# Side-chain swaps in a minibinder against a bacterial HicB family protein

The target, a HicB family protein: MMKYKGYVGVAQYDSEAEILHGEVMNIKDVVTFQATSVEELRIAFQESVDDYLDFCAERGEEPSKPYSGQLTLRISPENHQLITIAAYKAGKSLNQWIAEHIQQDAEKEVGTLI

The starting binder, 78 residues long: SGGGERAAKLANLAIDVKDFIKWAREYMKRHRHDARELKRLYPPIEVFKFRARKLGSSELLAQLEELERALDVLYYGN

The two are predicted to dock like this:
């Protein structure tokens, strides 16, 4: 997982094409990047983001925003109570407790994609 | 001098276009009967063509246009 100017790039090896194929999340259907090495992958990612921003500017269009970090969450009343109590016992705000636990679980799952 | 920086950007773009075409050709082969998946290639092709035009590379633009014509045959043939 790579980050640049608030955009996130994710890449996987495509064994049939024998190449690393990357997508810029949030604009994956518009911007892709490819590379034959990890060193090239980071460069291709950053260039693809920069050129996307230039593409939008020339067309007079607003680029798709990178992830803002704000979202709406809908959970069961029972889970809402449970996490509220868990946060209280941990001495953390509900938002802080949620953010930390989501980050831990997400990093565990995403960290195996390299 | 802008010439040195432009030349470096062009060299990087040439690598990027080569790698994209290599991947895209396999993607087209894999999805040759799936118009929905083939259609997904049009936006990235347009962005690469913009990059080639911005740097004034008729050679890279021609390569991308060739890829697009091959894509057209598959996509509109479904």
């Amino acid at each position: 997982m790579m980050k640049y100017k608030g955009y996130v790039g994710v890449a996987q090896y495509d064994s049939e094409a024998e190449i690393l194929h990357g997508e810029v999340m949030n604009i994956k259907d518009v911007v892709t990047f490819q590379a034959t090495s990890v060193e090239e992958l980071r460069i291709a990612f950053q260039e693809s983001v920069d050129d996307y921003l230039d593409f939008c500017a020339e067309r007079g269009e607003e680029p798709s925003k990178p992830y803002s970090g704000q979202l709406t969450l809908r959970i069961s009343p029972e889970n809402h109570q449970l996490i509220t109590i868990a946060a209280y016992k941990a001495g953390k705000s509900l938002n802080q407790w949620i953010a930390e636990h989501i980050q831990q679980d997400a990093e565990k799952e995403v960290g195996t994609l390299i | 001098s802008g010439g040195g920086e432009r030349a470096a950007k062009l060299a990087n773009l040439a690598i990027d276009v080569k790698d994209f075409i290599k991947w895209a050709r396999e993607y087209m082969k894999r999805h040759r009967h799936d118009a929905r998946e083939l259609k997904r290639l049009y936006p990235p092709i347009e962005v690469f063509k913009f990059r080639a035009r911005k740097l004034g590379s008729s050679e890279l633009l021609a390569q991308l246009e060739e890829l697009e014509r091959a894509l057209d045959v598959l996509y509109y043939g479904n």

The site on the target has two parts. One is a set of strands and loops bearing Asp14, Glu16, Ala17, Ile19, His21 and Gln34, which faces the binder's first helix. The other is a helical stretch bearing Glu40, Glu47, Asp51, Asp54, Phe55 and Glu58. The binder's second helix lies against the later part of that stretch and also reaches target Val30, in a loop.

All structures and outcomes here come from a model, and none has been measured in the lab. Each step makes one swap in the binder and compares the result with the reference, the best design up to that point.

## 1. What does Arg51Gln do?

Arg51, on the binder's second helix, rests against target Asp51 and forms a salt bridge with it. Can neutral glutamine take its place?

Prediction: The variant ranks far lower, and the model cannot place it on the target with confidence. Glutamine can form hydrogen bonds but carries no charge, so the lost salt bridge is the likely cause. Arg51 stays.

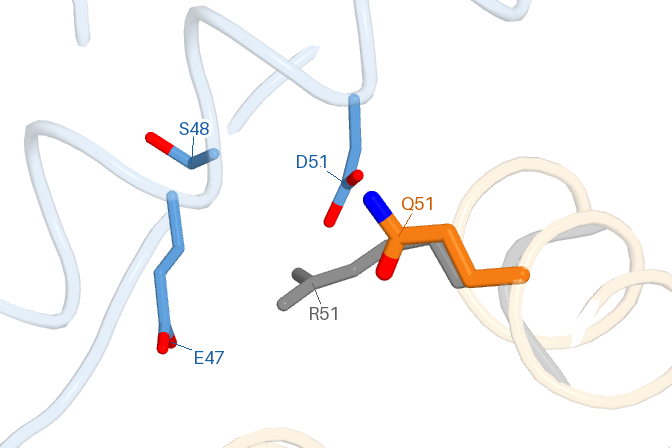
Arg51Gln laid onto the reference pose near target Glu47, Ser48 and Asp51, with the old side chain gray, the new one orange and target residues blue. Throughout, dashed lines are the polar contacts of just the one model drawn; some don't hold up in repeat predictions, and the text doesn't count them.

## 2. How does Asp16Arg fare?

Asp16, on the binder's first helix, sits close to another negative residue, target Glu47. What if its charge is reversed?

Prediction: The swap is computed to be strongly unfavorable and is dropped. No reliable bound arrangement emerges, so there are no contacts to explain why an apparent charge match does badly here.

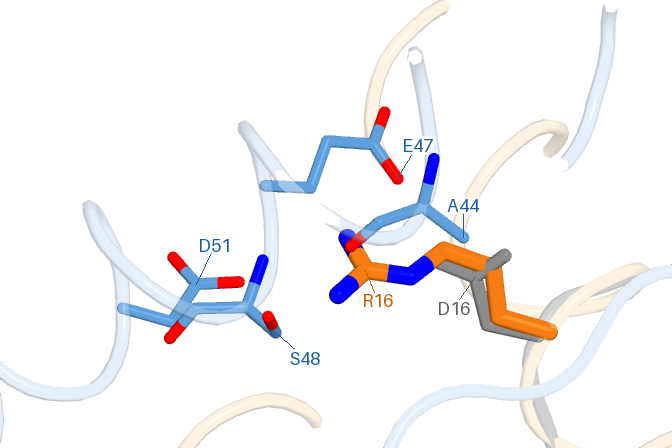
Asp16Arg laid onto the reference pose, with target Ala44, Glu47, Ser48 and Asp51.

## 3. What comes of Arg40Leu?

Arg40, on the binder's second helix, only grazes target Glu23. Does a hydrophobic side chain suit this spot?

Prediction: This design is expected to be a weaker binder, so Arg40 remains. The leucine lies against target Asp29. With acidic neighbors like these, a positive side chain is probably the better partner.

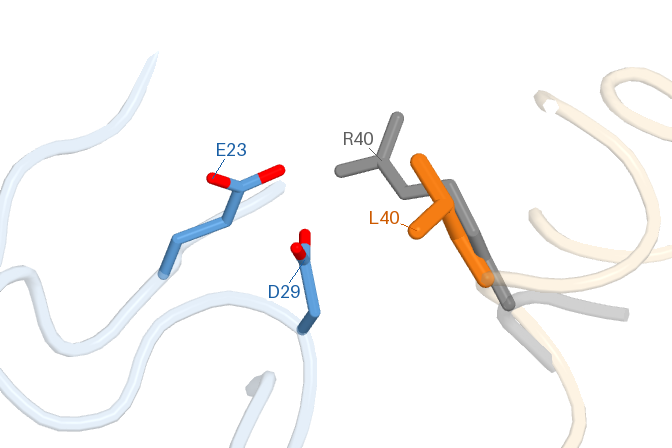
Arg40Leu beside target Glu23 and Asp29.

## 4. What about Pro43Phe?

Pro43, on the binder's second helix, sits against target Val30. How does a large aromatic ring compare?

Prediction: By the model, the variant is much less likely to bind, and its position on the target is uncertain. Phenylalanine may be too bulky, or proline may set a local backbone shape that the interface needs. Pro43 is kept.

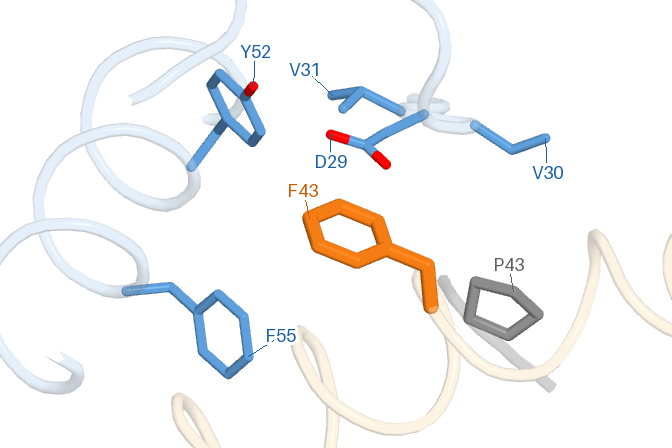
Pro43Phe with target Asp29, Val30, Val31, Tyr52 and Phe55.

## 5. What does Phe50Tyr change?

On the binder's second helix, Phe50 lies against target Asp54, Phe55 and Glu58. What happens when its ring gains a hydroxyl?

Prediction: The design ranks lower, and Phe50 stays. Tyrosine still touches target Phe55 and Glu58, but its packing against Asp54 gives way to a hydrogen bond. That bond may not repay the cost of taking the hydroxyl out of water.

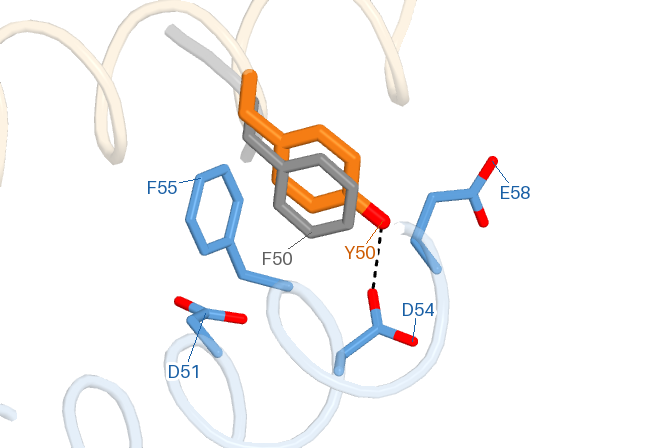
Phe50Tyr among target Asp51, Asp54, Phe55 and Glu58.

## 6. How does Glu26Val compare?

Glu26, on the binder's first helix, touches target loop residues Glu16 and Ala17, bringing two glutamates close together. Is valine a match for this loop?

Prediction: The swap is computed to be favorable, and the variant becomes the reference. Valine touches the same two residues, so the benefit probably comes from removing charge repulsion while preserving the packing.

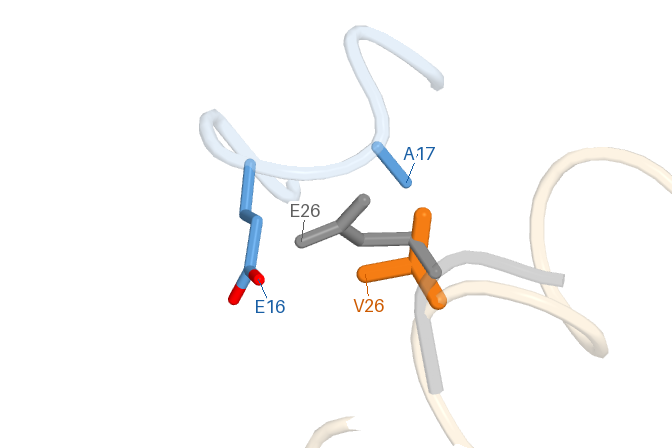
Glu26Val next to target Glu16 and Ala17.

## 7. What follows from Arg30Glu?

One turn further along, binder Arg30 forms salt bridges with target Asp14 and Glu16. What does the opposite charge do here?

Prediction: A much weaker binder is expected, so the reference stands. The glutamate sits close to both target acids and presumably repels them. Elsewhere, binder Lys54 gains a salt bridge to target Asp54, but the second helix loses packing against target Val30 and Phe55.

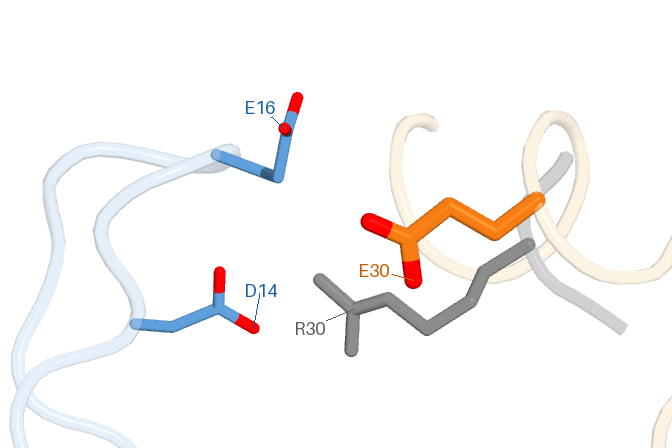
Arg30Glu with target Asp14 and Glu16.

## 8. What does Asn12Arg do?

Asn12, early in the binder's first helix, makes only glancing contact with target Glu47. How does a longer, positive side chain fare?

Prediction: This variant ranks higher and takes over as the reference, with Val26 carried along. Arg12 lies against target Glu47 and forms salt bridges with both Glu40 and Glu47. Its reach and charge seem to engage acids that asparagine left largely unused.

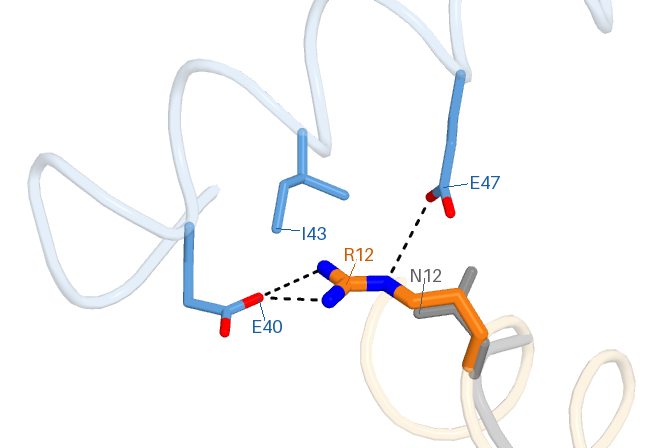
Asn12Arg near target Glu40, Ile43 and Glu47.

## 9. What about Val26Arg?

Binder Val26 rests on target Glu16 and Ala17. Having been negative and then neutral, how does this position take a positive charge?

Prediction: The swap is computed to be unfavorable, and Val26 remains. Arginine keeps both contacts and adds a salt bridge to target Glu16, so the contacts alone do not explain the drop. One possibility is that pinning down a long, flexible side chain costs more than the bridge returns.

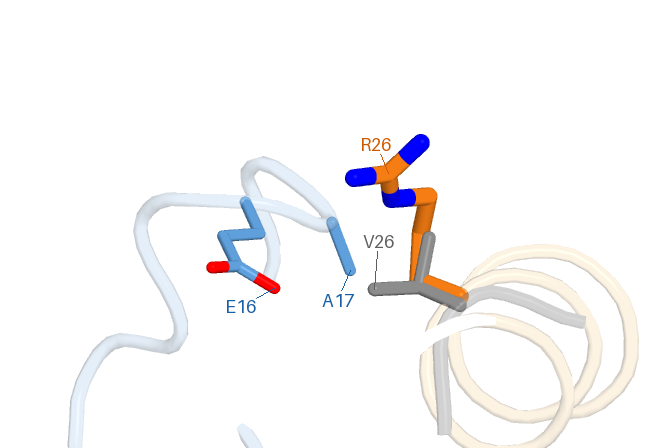
Val26Arg beside target Glu16 and Ala17.

## 10. How does Phe50Arg fare?

Binder Phe50 touches target Phe55 and two acids, Asp54 and Glu58. Can a positive charge stand in for the ring?

Prediction: The design ranks far lower and is set aside. Arginine forms a salt bridge with target Glu58, but the ring's packing is gone and the binder shifts. Even the first helix is affected, with Arg12 no longer packing against target Glu47, nor Phe20 against target Gln34. Together with step 5, this suggests that a nonpolar ring helps seat the binder.

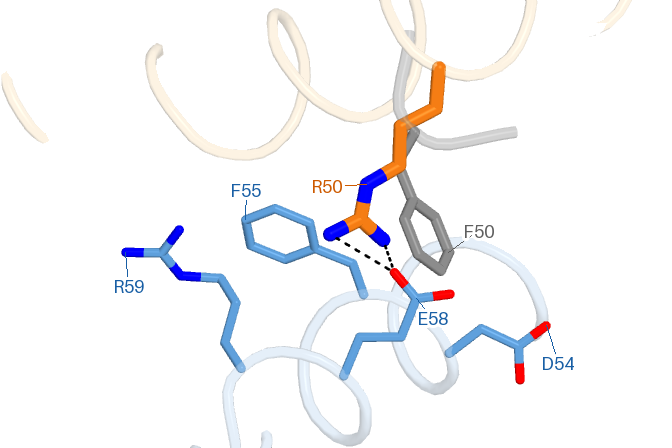
Phe50Arg with target Asp54, Phe55, Glu58 and Arg59.

## 11. What does Val47Met change?

In the reference, Val47 on the binder's second helix touches target Asp51 and Phe55. What does a longer hydrophobic side chain do?

Prediction: The ranking is about the same, so Val47 is retained. Methionine also reaches target Val31 and Tyr52, while binder Pro44 meets target Val30 and binder Lys54 pairs with target Asp54. There appears to be room here, but the added contacts bring no clear benefit.

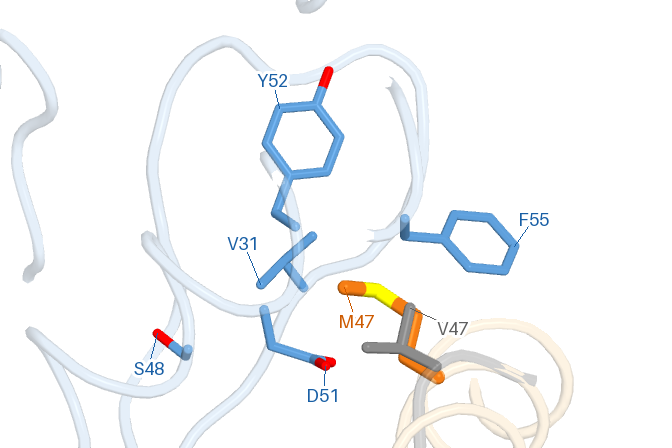
Val47Met among target Val31, Ser48, Asp51, Tyr52 and Phe55.

## 12. What comes of Phe20Trp?

Phe20, on the binder's first helix, leans on the target's strand residue Gln34. How does a larger ring system compare?

Prediction: The model makes this variant much less likely to bind, and Phe20 stays. Tryptophan still touches target Gln34, but binder Asp19 no longer does. Hydrogen bonds are also lost from binder Lys22 to the backbone of target Glu18 and from binder Trp23 to target His21. Despite new packing against target Ala17 and Val30, the extra bulk seems to unsettle its neighbors.

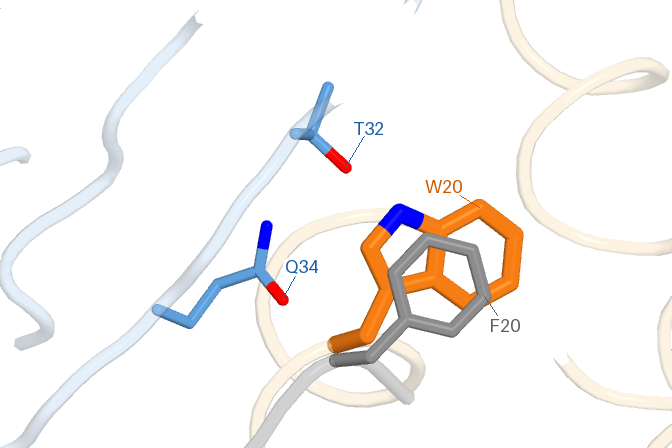
Phe20Trp next to target Thr32 and Gln34.

## 13. What follows from Arg51Ala?

Binder Arg51 still lies against target Asp51 in a salt bridge. What if the side chain is trimmed to a methyl group?

Prediction: The swap is computed to be highly unfavorable, and again no dependable complex emerges. Polar glutamine and small alanine fare alike, which points to arginine's charge and reach as what matters. The reference is unchanged.

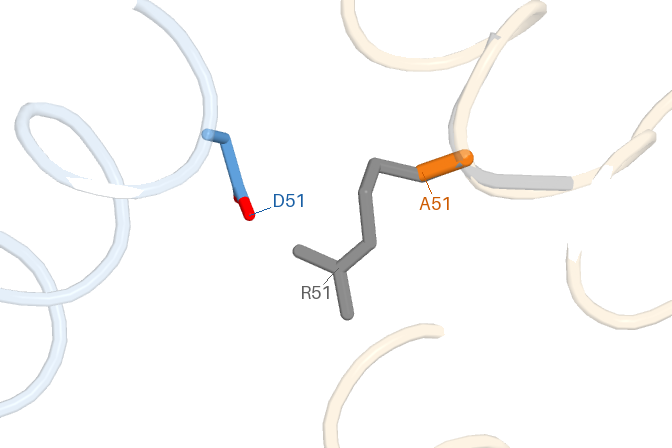
Arg51Ala laid onto the reference pose beside target Asp51.

## 14. How does Asp16Arg fare on this reference?

Binder Asp16 remains close to the like charge of target Glu47. What does the swap from step 2 do with Arg12 and Val26 present?

Prediction: The variant is expected to be a much stronger binder and becomes the reference. Arg16 lies along target Glu47, forms salt bridges with Glu47 and Asp51, and hydrogen-bonds to Ser48. Binder Arg51 adds packing and a salt bridge with target Asp54, while binder Arg12 gives up its packing on target Glu47.

Turning repulsion into attraction is a plausible reason, but it cannot be the whole story, since the same swap ranks far lower in the starting design. Arg12, Val26 or both may steady the binder enough for Arg16 to find its partners. These steps do not separate their roles.

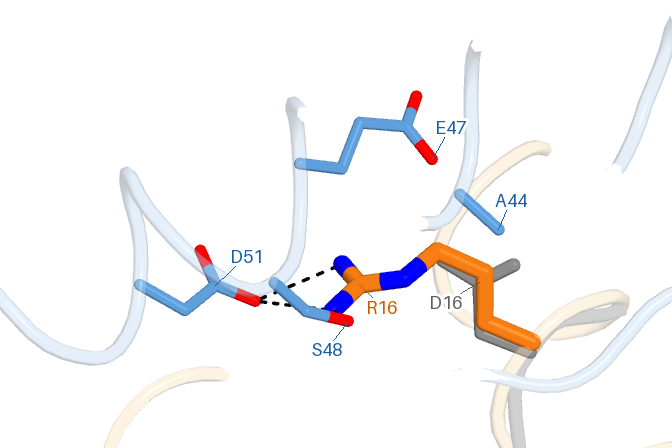
Asp16Arg with target Ala44, Glu47, Ser48 and Asp51.

## 15. What does Val26Ala do?

Binder Val26 touches target Glu16 and Ala17. Does its size matter?

Prediction: The swap is computed to be roughly neutral, and Val26 is kept. Alanine touches only target Ala17. Across the residues tried here, being small and uncharged appears to count for more than contact with target Glu16.

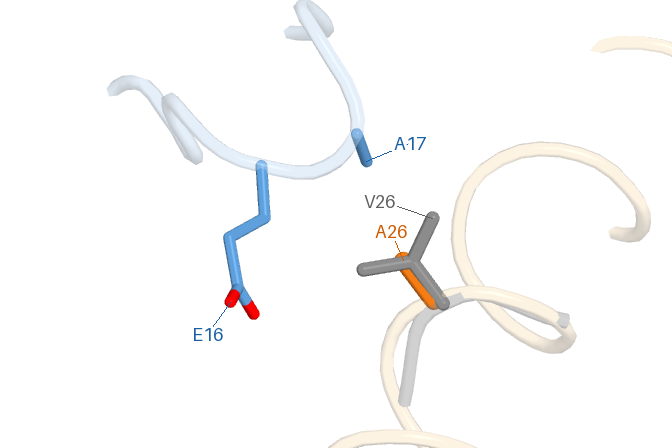
Val26Ala near target Glu16 and Ala17.

## 16. How does Arg30Lys compare?

Binder Arg30 bridges target Asp14 and Glu16. Can another positive residue serve?

Prediction: By the model, this variant is about as likely to bind as the reference, which keeps Arg30. Lysine forms neither salt bridge and only brushes target Glu16. The large drop in step 7 may therefore owe more to the added negative charge than to the missing bridges.

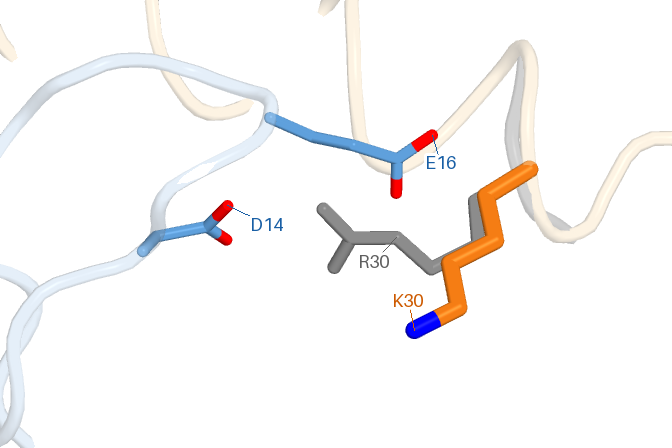
Arg30Lys beside target Asp14 and Glu16.

## 17. What about Lys22Val?

Lys22, on the binder's first helix, hydrogen-bonds to the backbone of target Glu18. What happens with a short, nonpolar side chain?

Prediction: The two designs rank about level, and Lys22 stays. Valine loses the hydrogen bond and makes only faint contact with target Ala17. That bond probably contributes little by itself, perhaps because water can replace it.

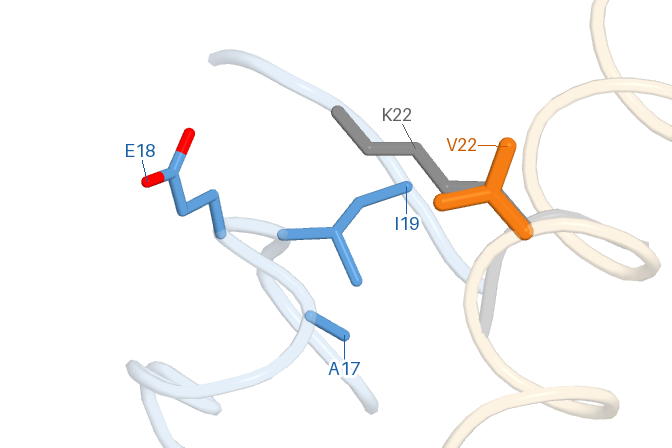
Lys22Val with target Ala17, Glu18 and Ile19.

## What this target wants from a binder

The best design is the one from step 14, Asn12Arg/Asp16Arg/Glu26Val. It ranks far higher than the start, and its interface is predicted with confidence.

Its sequence: SGGGERAAKLARLAIRVKDFIKWARVYMKRHRHDARELKRLYPPIEVFKFRARKLGSSELLAQLEELERALDVLYYGN

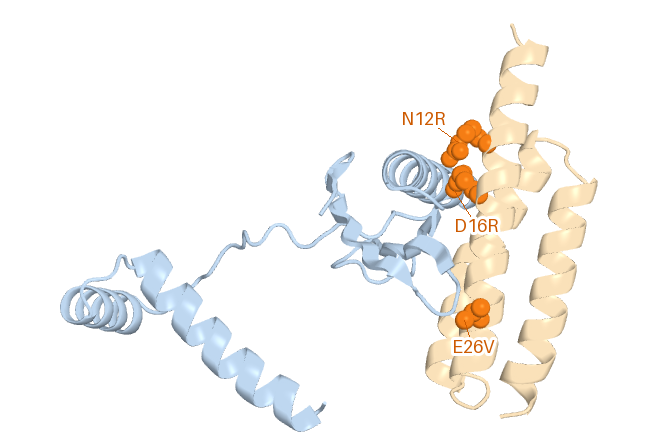
The whole final complex, with the target pale blue, the binder pale orange and the side chains from Asn12Arg/Asp16Arg/Glu26Val as orange spheres.

The predictions favor arginines along the target's acidic helix. Binder Arg12 pairs with target Glu40 and Glu47, Arg16 with target Glu47 and Asp51, and Arg51 with target Asp51 and Asp54. Arg16 depends on context and is favored only in the design already carrying Arg12 and Val26. Arginine is also preferred to leucine at binder position 40, where it ends up paired with target Glu23.

For packing, the model prefers phenylalanine at binder positions 20 and 50, against target Gln34 and Phe55 respectively, and compact Pro43 against target Val30. Binder Trp23 nestles among target Asp14, Ile19, His21 and Gln34, though no swap tests it. Binder position 26 does best small and uncharged. There is more freedom at 47 (valine or methionine), 30 (arginine or lysine) and 22 (lysine or valine).

The predictions argue against acids at binder positions 26 and 30, neutral residues at 51, extra bulk at 20 and 43, and polar or charged groups at 50. They also caution against judging a swap by a new salt bridge or hydrogen bond alone, since variants at 26 and 50 gain one and still rank lower.